The target is the sulfur carrier protein ThiS from Betaproteobacteria: MTPPPPEATVHFNDHPLPCPEGLTLAALLEQQGVNPARVATALNARFVPREARAQTPLRAGDVVVTFEAIVGG

The starting binder is an antibody Fv: VH: EVQLVQSGAEVKKPGSSVKVSCKASGYSFSNSFISWVRQAPGQGLEWMGEILIKYNLTYYAQKFQGRVTITADESTSTAYMELSSLRSEDTAVYYCARRRRFGDSQPYWGQGTLVTVSS VL: NFMLTQPHSVSESPGKTVTISCTRSSGSIEDAGVQWYQQRPGSAPTTVIYRDKDRASGVPDRFSGSIDSSSNSASLTISGLKTEDEADYYCQSFDLDLVRAVFGGGTKLTVL

A model of the two together, with the target as the first chain:
């Protein structure tokens, strides 16, 4: 039985996380318990508006950064 | 104490470029934003852009897209702002400001750098 | 795009209380949060309030910040006014969708 390939990952604020097929930016934020109304996000140095997150698919090796400097943190 | 020390005042001709430096003291330089804000004489504060140093993530105000470049050198704890194609209306005091990525401390400001653009 | 609107100037006597408003034209100021900066003539800005209401290091407790979600505004309140409080005050909020900072136009505080 051939071992499965290494699991695809994304980087979220310095943390590698699983990147299953079909994962979106909105779903990632929900899974991480982030309040989506109060953060800004960048995907691979490109800003993603809050309303576009659900239509933004993630791929292995993607880098997601949140900006929580506004409130809450 | 966090301190941001900027390079000295500059006098430039129209059409040239300026590069202002901002040296930060502090061990957490890489996990910080360095923002650049300018203030024309008698005017308010105008945000130009910023860099999240750890990921080399930059973003710029639309007004300055194509003319501004923000970079950082972690080994010297120094950020840079370069503004090209200078015009007289670019005469201003240019400030750097640092905030931690997650907002767990106050922003700190550099002392400012006067850039005068005159023909 | 949004604007932050501040009064151009306010004045009040020593020992009194002043409130400087900062109204955001669109998008939730409560979600985005607000910082307040003090700038004395000839000096760089310094942080007075960050994250809506947290005082920066060394800022006296007579400075306070608040949010009013119903009017989409923030306020900086300075009680027990002293002549040393005479300065320009800027509010700042953030555009969470375009990832940019926005400053208010500034308020000149005069202590008579």
């Amino acid at each position: 039985m051939t071992p499965p390939p290494p699991e695809a990952t994304v980087h979220f604020n310095d943390h590698p996380l699983p990147c299953p097929e079909g994962l979106t930016l909105a779903a990632l934020l929900e899974q991480q318990g982030v309040n989506p109304a109060r953060v800004a996000t960048a995907l691979n140095a490109r800003f993603v508006p809050r309303e576009a997150r659900a239509q933004t698919p993630l791929r292995a090796g993607d880098v997601v950064v949140t900006f929580e400097a506004i409130v809450g943190g | 104490e966090v301190q941001l020390v900027q390079s000295g005042a500059e006098v430039k001709k129209p059409g040239s470029s300026v590069k202002v430096s901002c040296k930060a003291s502090g061990y957490s330089f890489s996990n910080s934003f360095i923002s650049w804000v300018r203030q024309a004489p008698g005017q308010g504060l105008e945000w130009m852009g910023e860099i999240l140093i750890k990921y080399n993530l930059t973003y710029y105000a639309q007004k300055f897209q194509g003319r501004v470049t923000i970079t950082a050198d972690e080994s010297t704890s120094t950020a840079y702002m370069e503004l090209s194609s200078l015009r007289s209306e670019d005469t201003a005091v240019y400030y750097c400001a640092r905030r931690r990525r997650f907002g767990d401390s106050q922003p700190y400001w550099g002392q400012g750098t006067l850039v005068t653009v005159s023909s | 795009n949004f604007m932050l609107t501040q009064p151009h100037s306010v004045s009040e006597s020593p020992g009194k209380t002043v409130t400087i408003s900062c109204t955001r034209s669109s998008g939730s100021i409560e979600d985005a949060g607000v910082q307040w900066y003090q700038q004395r003539p000839g000096s760089a800005p310094t942080t007075v309030i960050y994250r809506d209401k947290d005082r920066a290091s060394g800022v006296p407790d007579r400075f306070s910040g608040s949010i009013d979600s119903s009017s989409n505004s923030a306020s900086l309140t300075i009680s027990g006014l002293k002549t040393e409080d005479e300065a320009d005050y800027y509010c700042q909020s953030f555009d969470l969708d375009l990832v940019r900072a926005v400053f208010g136009g500034g308020t000149k505080l005069t202590v008579l």

In the starting complex, VH meets target N13, D14, A45, V65 and E68, while VL covers target A37 to A40, P49 and R50. Both chains rest against target F47 and F67. Numbering is sequential along each chain, and antibody residues are marked VH or VL. All structures and binding changes here are computed, not measured in the lab.

How does VL F94M, which replaces a CDR-L3 ring that grazes target A40, change affinity?

It probably leaves it about the same, and the starting design remains the incumbent, the best so far. The methionine lies against target A69 and V71, so a flexible hydrophobic side chain seems an adequate substitute for the ring.

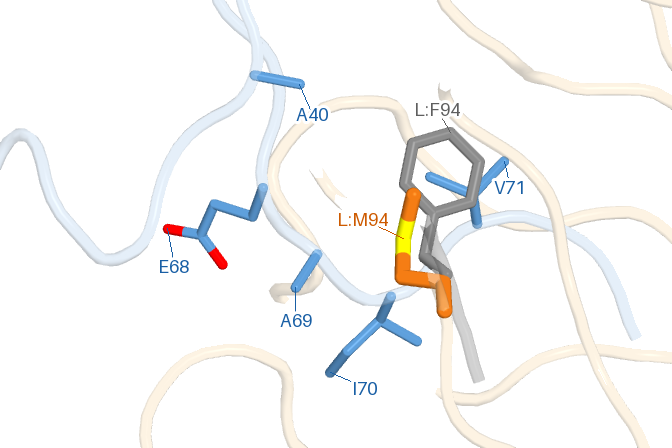
VL F94M, with the old side chain in gray, the new one in orange, and target residues including A40, A69 and V71 in blue. In every panel, a dashed line is a polar contact in that particular model; some don't hold up in repeat predictions, and the text doesn't count them.

VH R101 hydrogen-bonds to target N13 and forms a salt bridge with D14, VL D31 pairs with target R38, and VL D52 has no steady partner. Is binding worse or better with VH R101V, VL D31N and VL D52N?

Worse, by prediction, so the incumbent stays. The mutant cannot be placed reliably on the target. Removing charges used in salt bridges may contribute, but the changes cannot be judged separately.

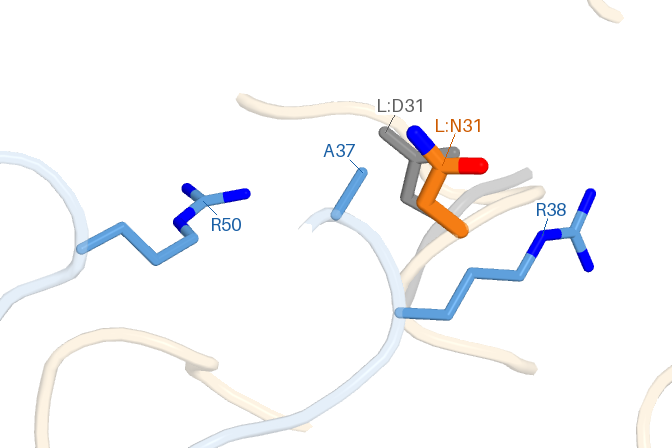
VL D31N beside target A37, R38 and R50.

Is VH F102L, at a CDR-H3 position resting on target E68, a good idea or a bad one?

Neither, really: predicted binding holds steady, and the change is not kept. Leucine still meets target E68, suggesting that this contact needs no aromatic ring. The binder shifts, and VL E30 and D31 lose their salt bridges to target R38, while the VL E30 backbone gains a hydrogen bond to it.

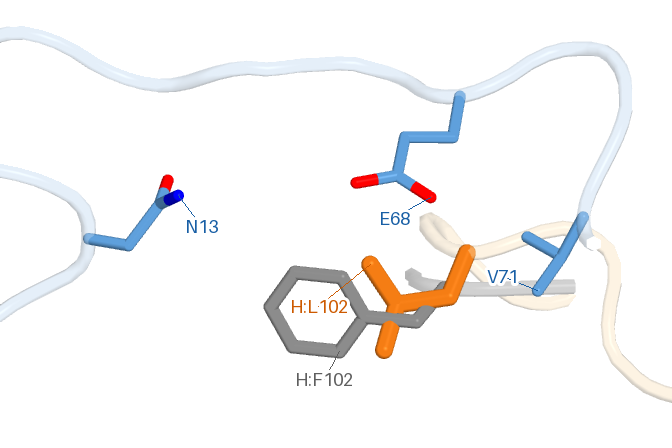
VH F102L with target N13, E68 and V71.

VL V99 in CDR-L3 sits against target F47 and F67. If my budget covers only mutants that improve binding, does VL V99P qualify?

It qualifies: predicted binding goes up, and this mutant becomes the incumbent. Proline keeps the contact with target F47 but not F67, and VL R51 now reaches target I70 and V71. Proline restricts the backbone, so the gain may come from the shape of the loop.

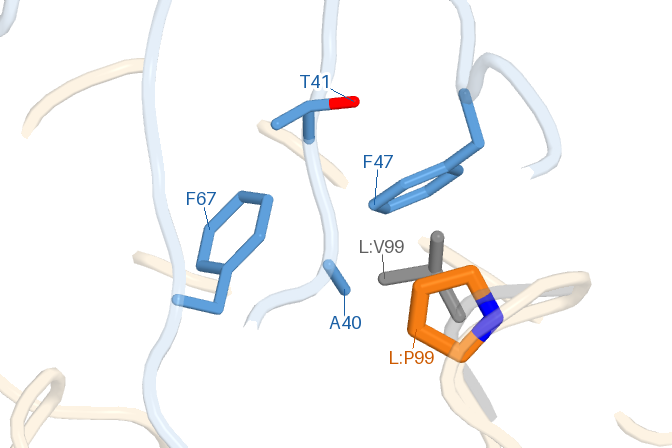
VL V99P near target A40, F47 and F67.

VL D97 lies against target P49 and R50, near the like-charged E51, and holds R50 by a salt bridge and a hydrogen bond to its backbone. VL P99 touches target F47. Would I regret ordering VL D97S with VL P99M?

Probably: computed binding is far worse, and the incumbent stands. No dependable arrangement of the complex emerges. Serine cannot supply the salt bridge and methionine frees the backbone, and either could matter.

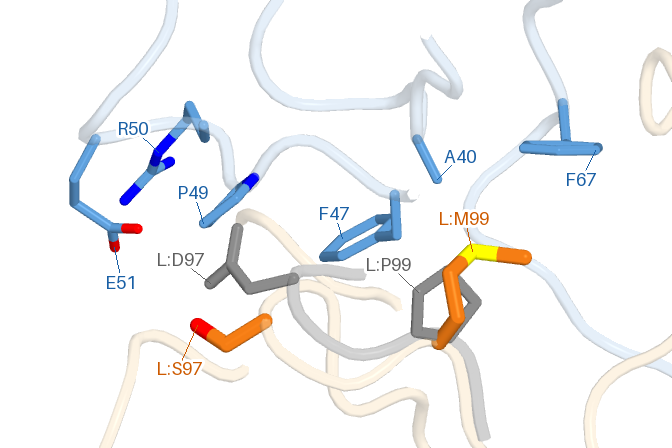
VL D97S and P99M with target F47, P49, R50, E51 and F67.

VH Y55 in CDR-H2 hydrogen-bonds to target D14 and leans on V65. What does VH Y55G do to affinity?

It probably lowers it, so tyrosine stays. Glycine makes no lasting contact, and the binder moves. VH R101 trades hydrogen bonds to target N13 and T66 for a salt bridge with D14, VH F102 meets target N13, and VL R51 leaves target I70. Tyrosine likely suits this spot by offering both a polar tip and a hydrophobic ring.

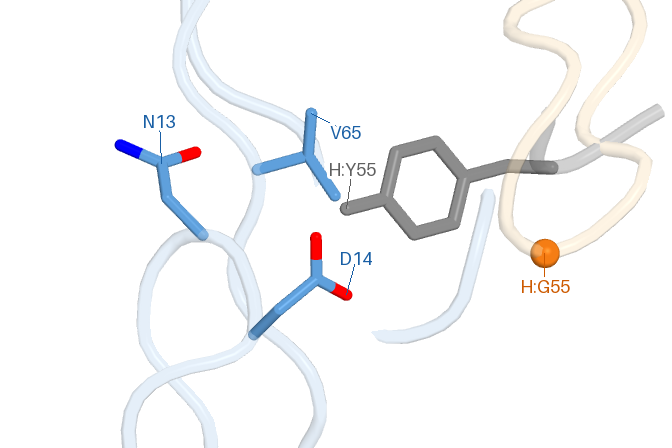
VH Y55G facing target N13, D14 and V65.

VL D52 skims target V71 and G72, while VL D97 engages target P49 and R50. Is binding worse or better with VL D52E and VL D97Y?

Much worse in the prediction, and neither change is kept. The new contacts are too uncertain to describe. A bulky, neutral tyrosine plausibly suits target R50 less than aspartate does, though VL D52E may share the blame.

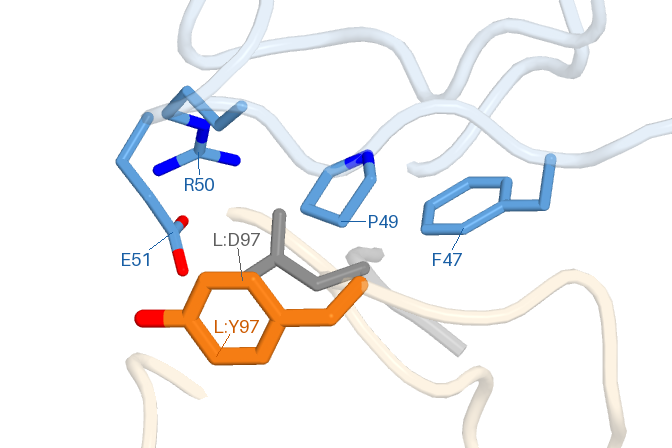
VL D97Y beside target F47, P49, R50 and E51.

In the incumbent, VH R101 hydrogen-bonds to target N13 and the backbone of T66 and E68, and VL D31 touches target A37 and R38. VH R101V with VL D31N: good idea or bad?

Bad for predicted binding, which drops, so the incumbent holds. The asparagine keeps the same neighbors, but valine only brushes target T66, F67 and E68. VH Y55 gains target V63 and VH F102 gains target N13. Lost hydrogen bonds in this arrangement, or the lost negative charge near target R38, may outweigh those gains.

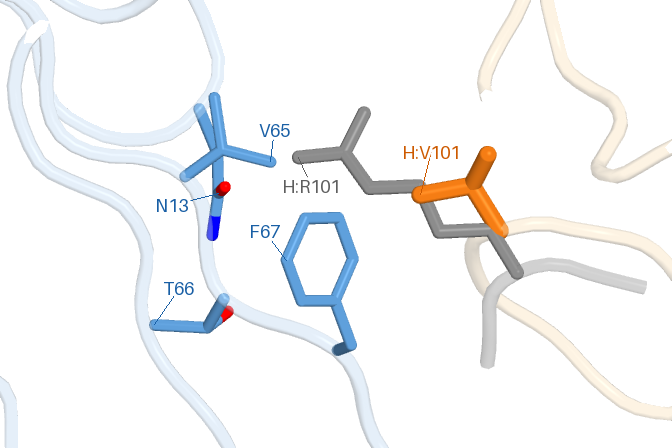
VH R101V with target N13, V65, T66 and F67.

Suppose VH R101V and VL D31N, at those same contacts, are joined by VH F102H, which replaces the ring on target E68. Does that earn a place in the budget?

It doesn't: computed binding falls below the incumbent's. The binder shifts, with valine only skirting target T66 to E68 and histidine scarcely reaching E68. VL N31 still meets target A37 and R38. Histidine apparently does not make up for what the other changes cost.

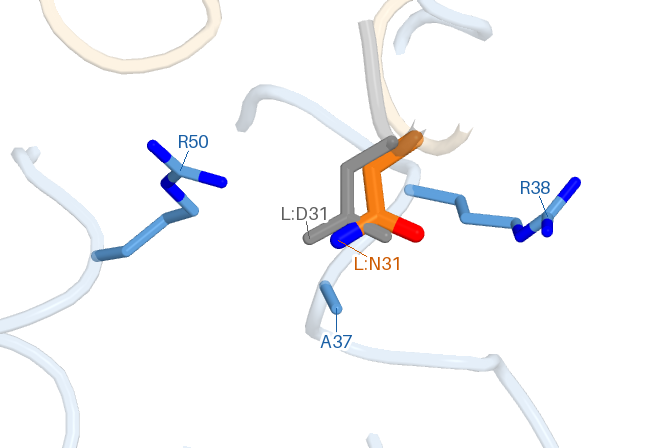
VL D31N near target A37, R38 and R50.

VH N56 has no steady contact, VH F102 rests on target E68, and VL D97 pairs with target R50. Is a mutant with VH N56D, VH F102L and VL D97S an order I'd regret?

Probably: binding is predicted to fall sharply, no reliable complex is found, and the incumbent stays. VH F102L was neutral alone in the starting design. Suspicion falls on losing VL D97, which this mutant shares with the earlier large drops, although none isolates it.

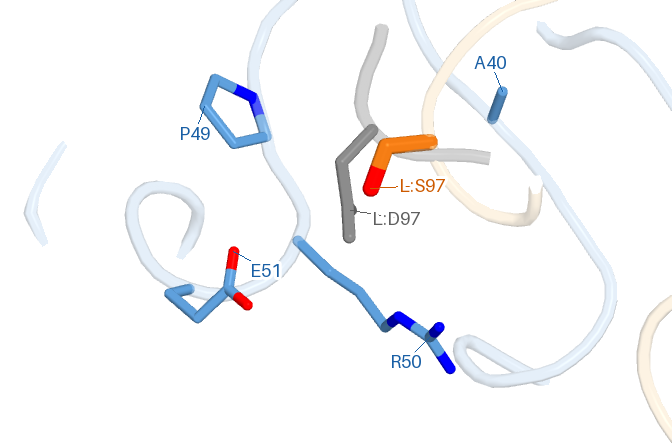
VL D97S with target A40, P49, R50 and E51.

VL D31 touches target A37 and R38, and VL R51 in CDR-L2 lies along target I70 and V71. How do VL D31N and VL R51Y change affinity?

They probably lower it, and both are discarded. The new side chains keep those neighbors, but VH R101 loses its hydrogen bond to the target T66 backbone. Each change removes a charge, so electrostatics may be involved; the local contacts explain little.

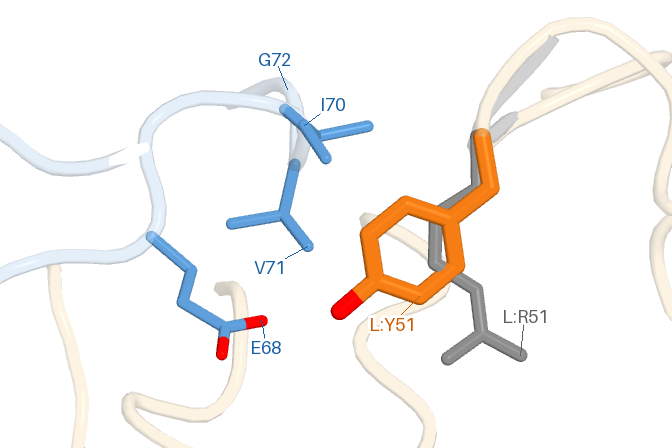
VL R51Y beside target E68, I70, V71 and G72.

VL L96 in CDR-L3 nestles among target R38, V39, A40, R50 and A69. Is binding worse or better with VL L96F?

It is predicted to be worse, so leucine stays. Phenylalanine touches the same residues, while VH R99 gains a hydrogen bond to the target E68 backbone and VH P107 meets target I70. These contacts do not explain the loss, though the larger, rigid ring may fit less comfortably.

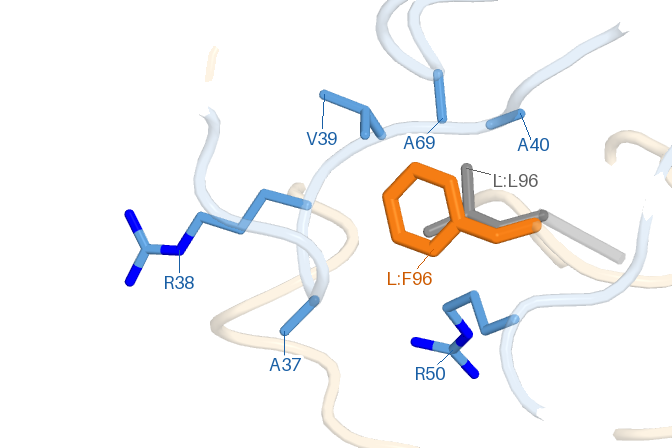
VL L96F among target R38, V39, A40, R50 and A69.

VH F33 in CDR-H1 contacts target F67, VH F102 contacts target E68, and VH P107 has no regular partner. Are VH F33A, F102H and P107A together a good idea or a bad one?

A good one: predicted affinity rises, and they join VL V99P in the new incumbent. Neither alanine touches the target steadily, histidine just grazes target N13 and T66, and VH K54 settles against target D14. Less bulk and a freer CDR-H3 might help the binder seat itself, but the contacts give no clear explanation, and no single change can take the credit.

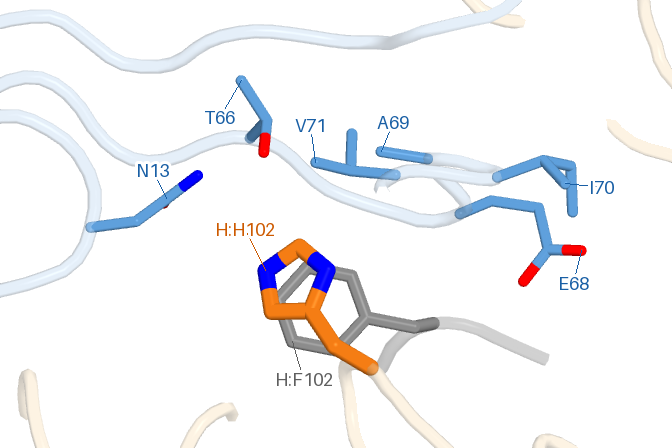
VH F102H with target N13, T66 and E68 to V71.

VH E50 makes no steady target contact, and VL F94 now rests on target F67. With money only for improvements, should I order VH E50L plus VL F94R?

No: binding is expected to go down, and the incumbent remains. In a shifted complex, arginine lies against target I70 and leucine brushes it. VH L57 gains target F67 as VH Y59 loses it, VH R101 loses its hydrogen bond to target N13, and VL L96 leaves target R38. A charge may be unwelcome on this hydrophobic stretch, though the VH change could also be responsible.

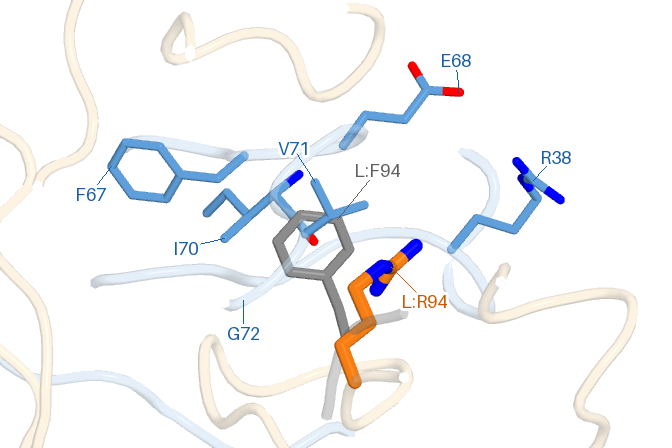
VL F94R near target R38, F67, E68 and I70.

VL E30 only just reaches target R38, while VL F94 contacts target F67. Would I regret VL E30G with VL F94V?

Probably: modelled binding gets worse, and the pair is dropped. The binder repositions, with the glycine backbone hydrogen-bonding to target R38 and valine meeting target A69. VH W47 gains target V71, and VH A107 and W109 gain target G72. These additions may not offset a smaller side chain near target F67 or a looser CDR-L1.

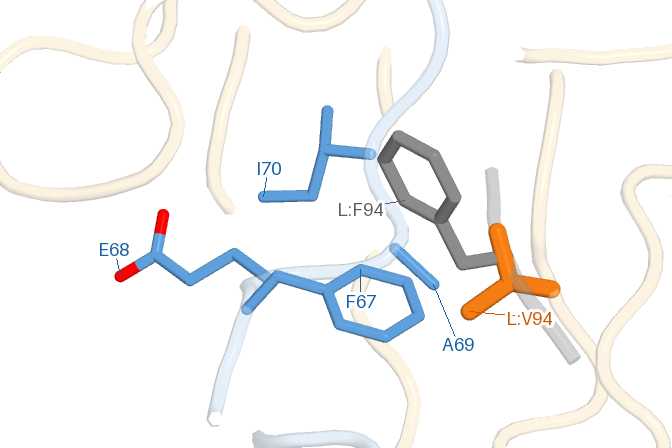
VL F94V beside target F67, E68, A69 and I70.

VH E50 lacks a steady target partner, whereas VH Y55 engages target D14 and V65. What happens to affinity with VH E50L and VH Y55D?

It probably falls, leaving the incumbent in place. Leucine skims target V71, and aspartate still touches target V65 but brings a negative charge close to D14. The binder shifts, and VH R101 loses its hydrogen bonds to target N13 and T66. Repulsion is a plausible contributor, as is the loss of tyrosine's hydrogen bond, which glycine also lacks.

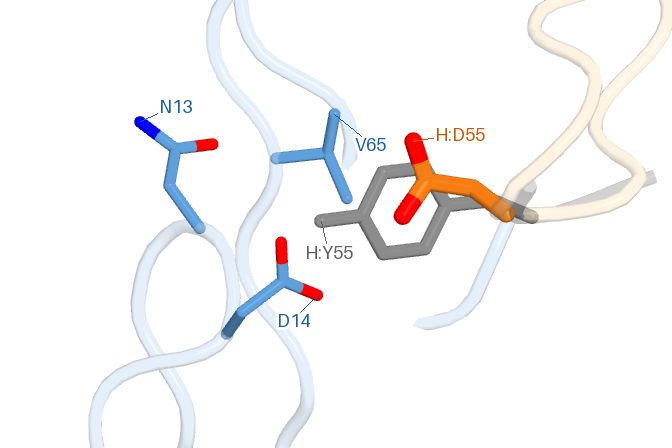
VH Y55D with target N13, D14 and V65.

VH R101 hydrogen-bonds to target N13 and the T66 backbone and touches V65, while VH Q106 has no stable contact. Is binding worse or better with VH R101V and VH Q106P?

Better, by prediction, and this mutant becomes the incumbent. Valine has no steady contact, and proline only grazes target G73. The binder shifts, however: VH A97 meets target G72, while VH R99 and VL Q35 hydrogen-bond to the target backbone at I70 and A69, respectively. A reshaped CDR-H3 may accommodate the target's C-terminal tail better. VH R101V also appears in losing mutants, always with VL D31N and on other backgrounds, so its own effect is unresolved.

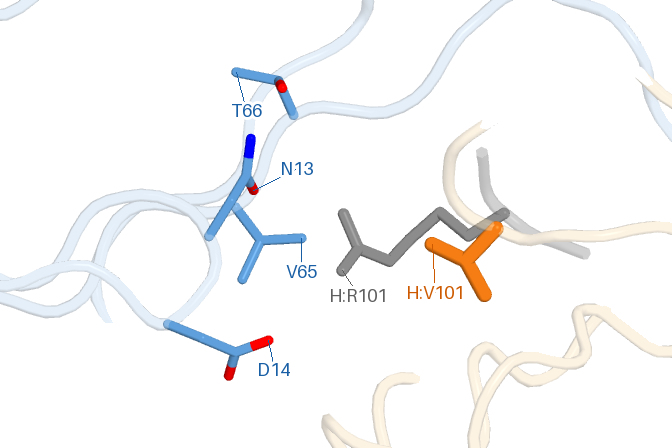
VH R101V near target N13, D14, V65 and T66.

The best design overall carries VH F33A, R101V, F102H, Q106P and P107A, with VL V99P: VH: EVQLVQSGAEVKKPGSSVKVSCKASGYSFSNSAISWVRQAPGQGLEWMGEILIKYNLTYYAQKFQGRVTITADESTSTAYMELSSLRSEDTAVYYCARRRVHGDSPAYWGQGTLVTVSS VL: NFMLTQPHSVSESPGKTVTISCTRSSGSIEDAGVQWYQQRPGSAPTTVIYRDKDRASGVPDRFSGSIDSSSNSASLTISGLKTEDEADYYCQSFDLDLPRAVFGGGTKLTVL

It is predicted to bind far better than the starting design, with moderate confidence in the modelled interface.

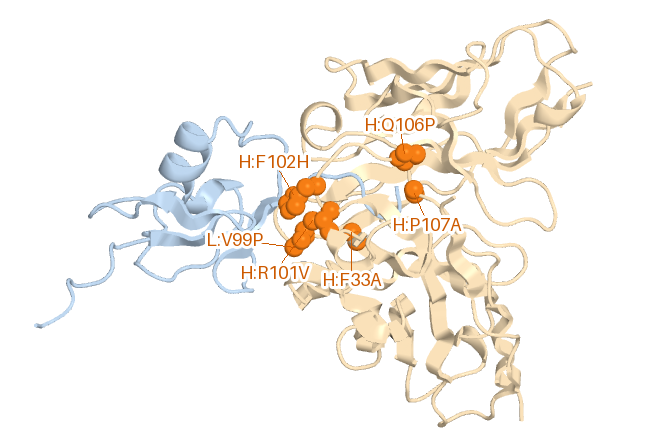
The whole final complex, with the target in pale blue, the binder in pale orange, and side chains that differ from the start as orange spheres.

So what does this target want from a binder?

The predictions favor aspartate at VL 97 against target R50, leucine at VL 96 against target R38 to A40, and tyrosine at VH 55 spanning target D14 and V65, with VH K54 supplying a countercharge. Target F47 and F67 take hydrophobic cover from VH L52, L57 and Y59 and from VL F94 and P99. That proline is the only change to improve predicted binding when tried alone.

They also favor, in combination, alanine at VH 33 and a CDR-H3 with VH V101, H102, P106 and A107. In that setting the target's tail, A69 to G73, lies between the chains, its backbone hydrogen-bonded by VH S35 and R99 and by VL Q35 and Y37.

The predictions argue most strongly against mutants that replace VL D97, and also against removing VH Y55 or putting phenylalanine at VL 96. VL D31N, VH E50L, and arginine or valine at VL 94 appear only in losing combinations, so they deserve caution. Extra contacts alone are a poor guide, since several mutants gain them and are still predicted to bind less well.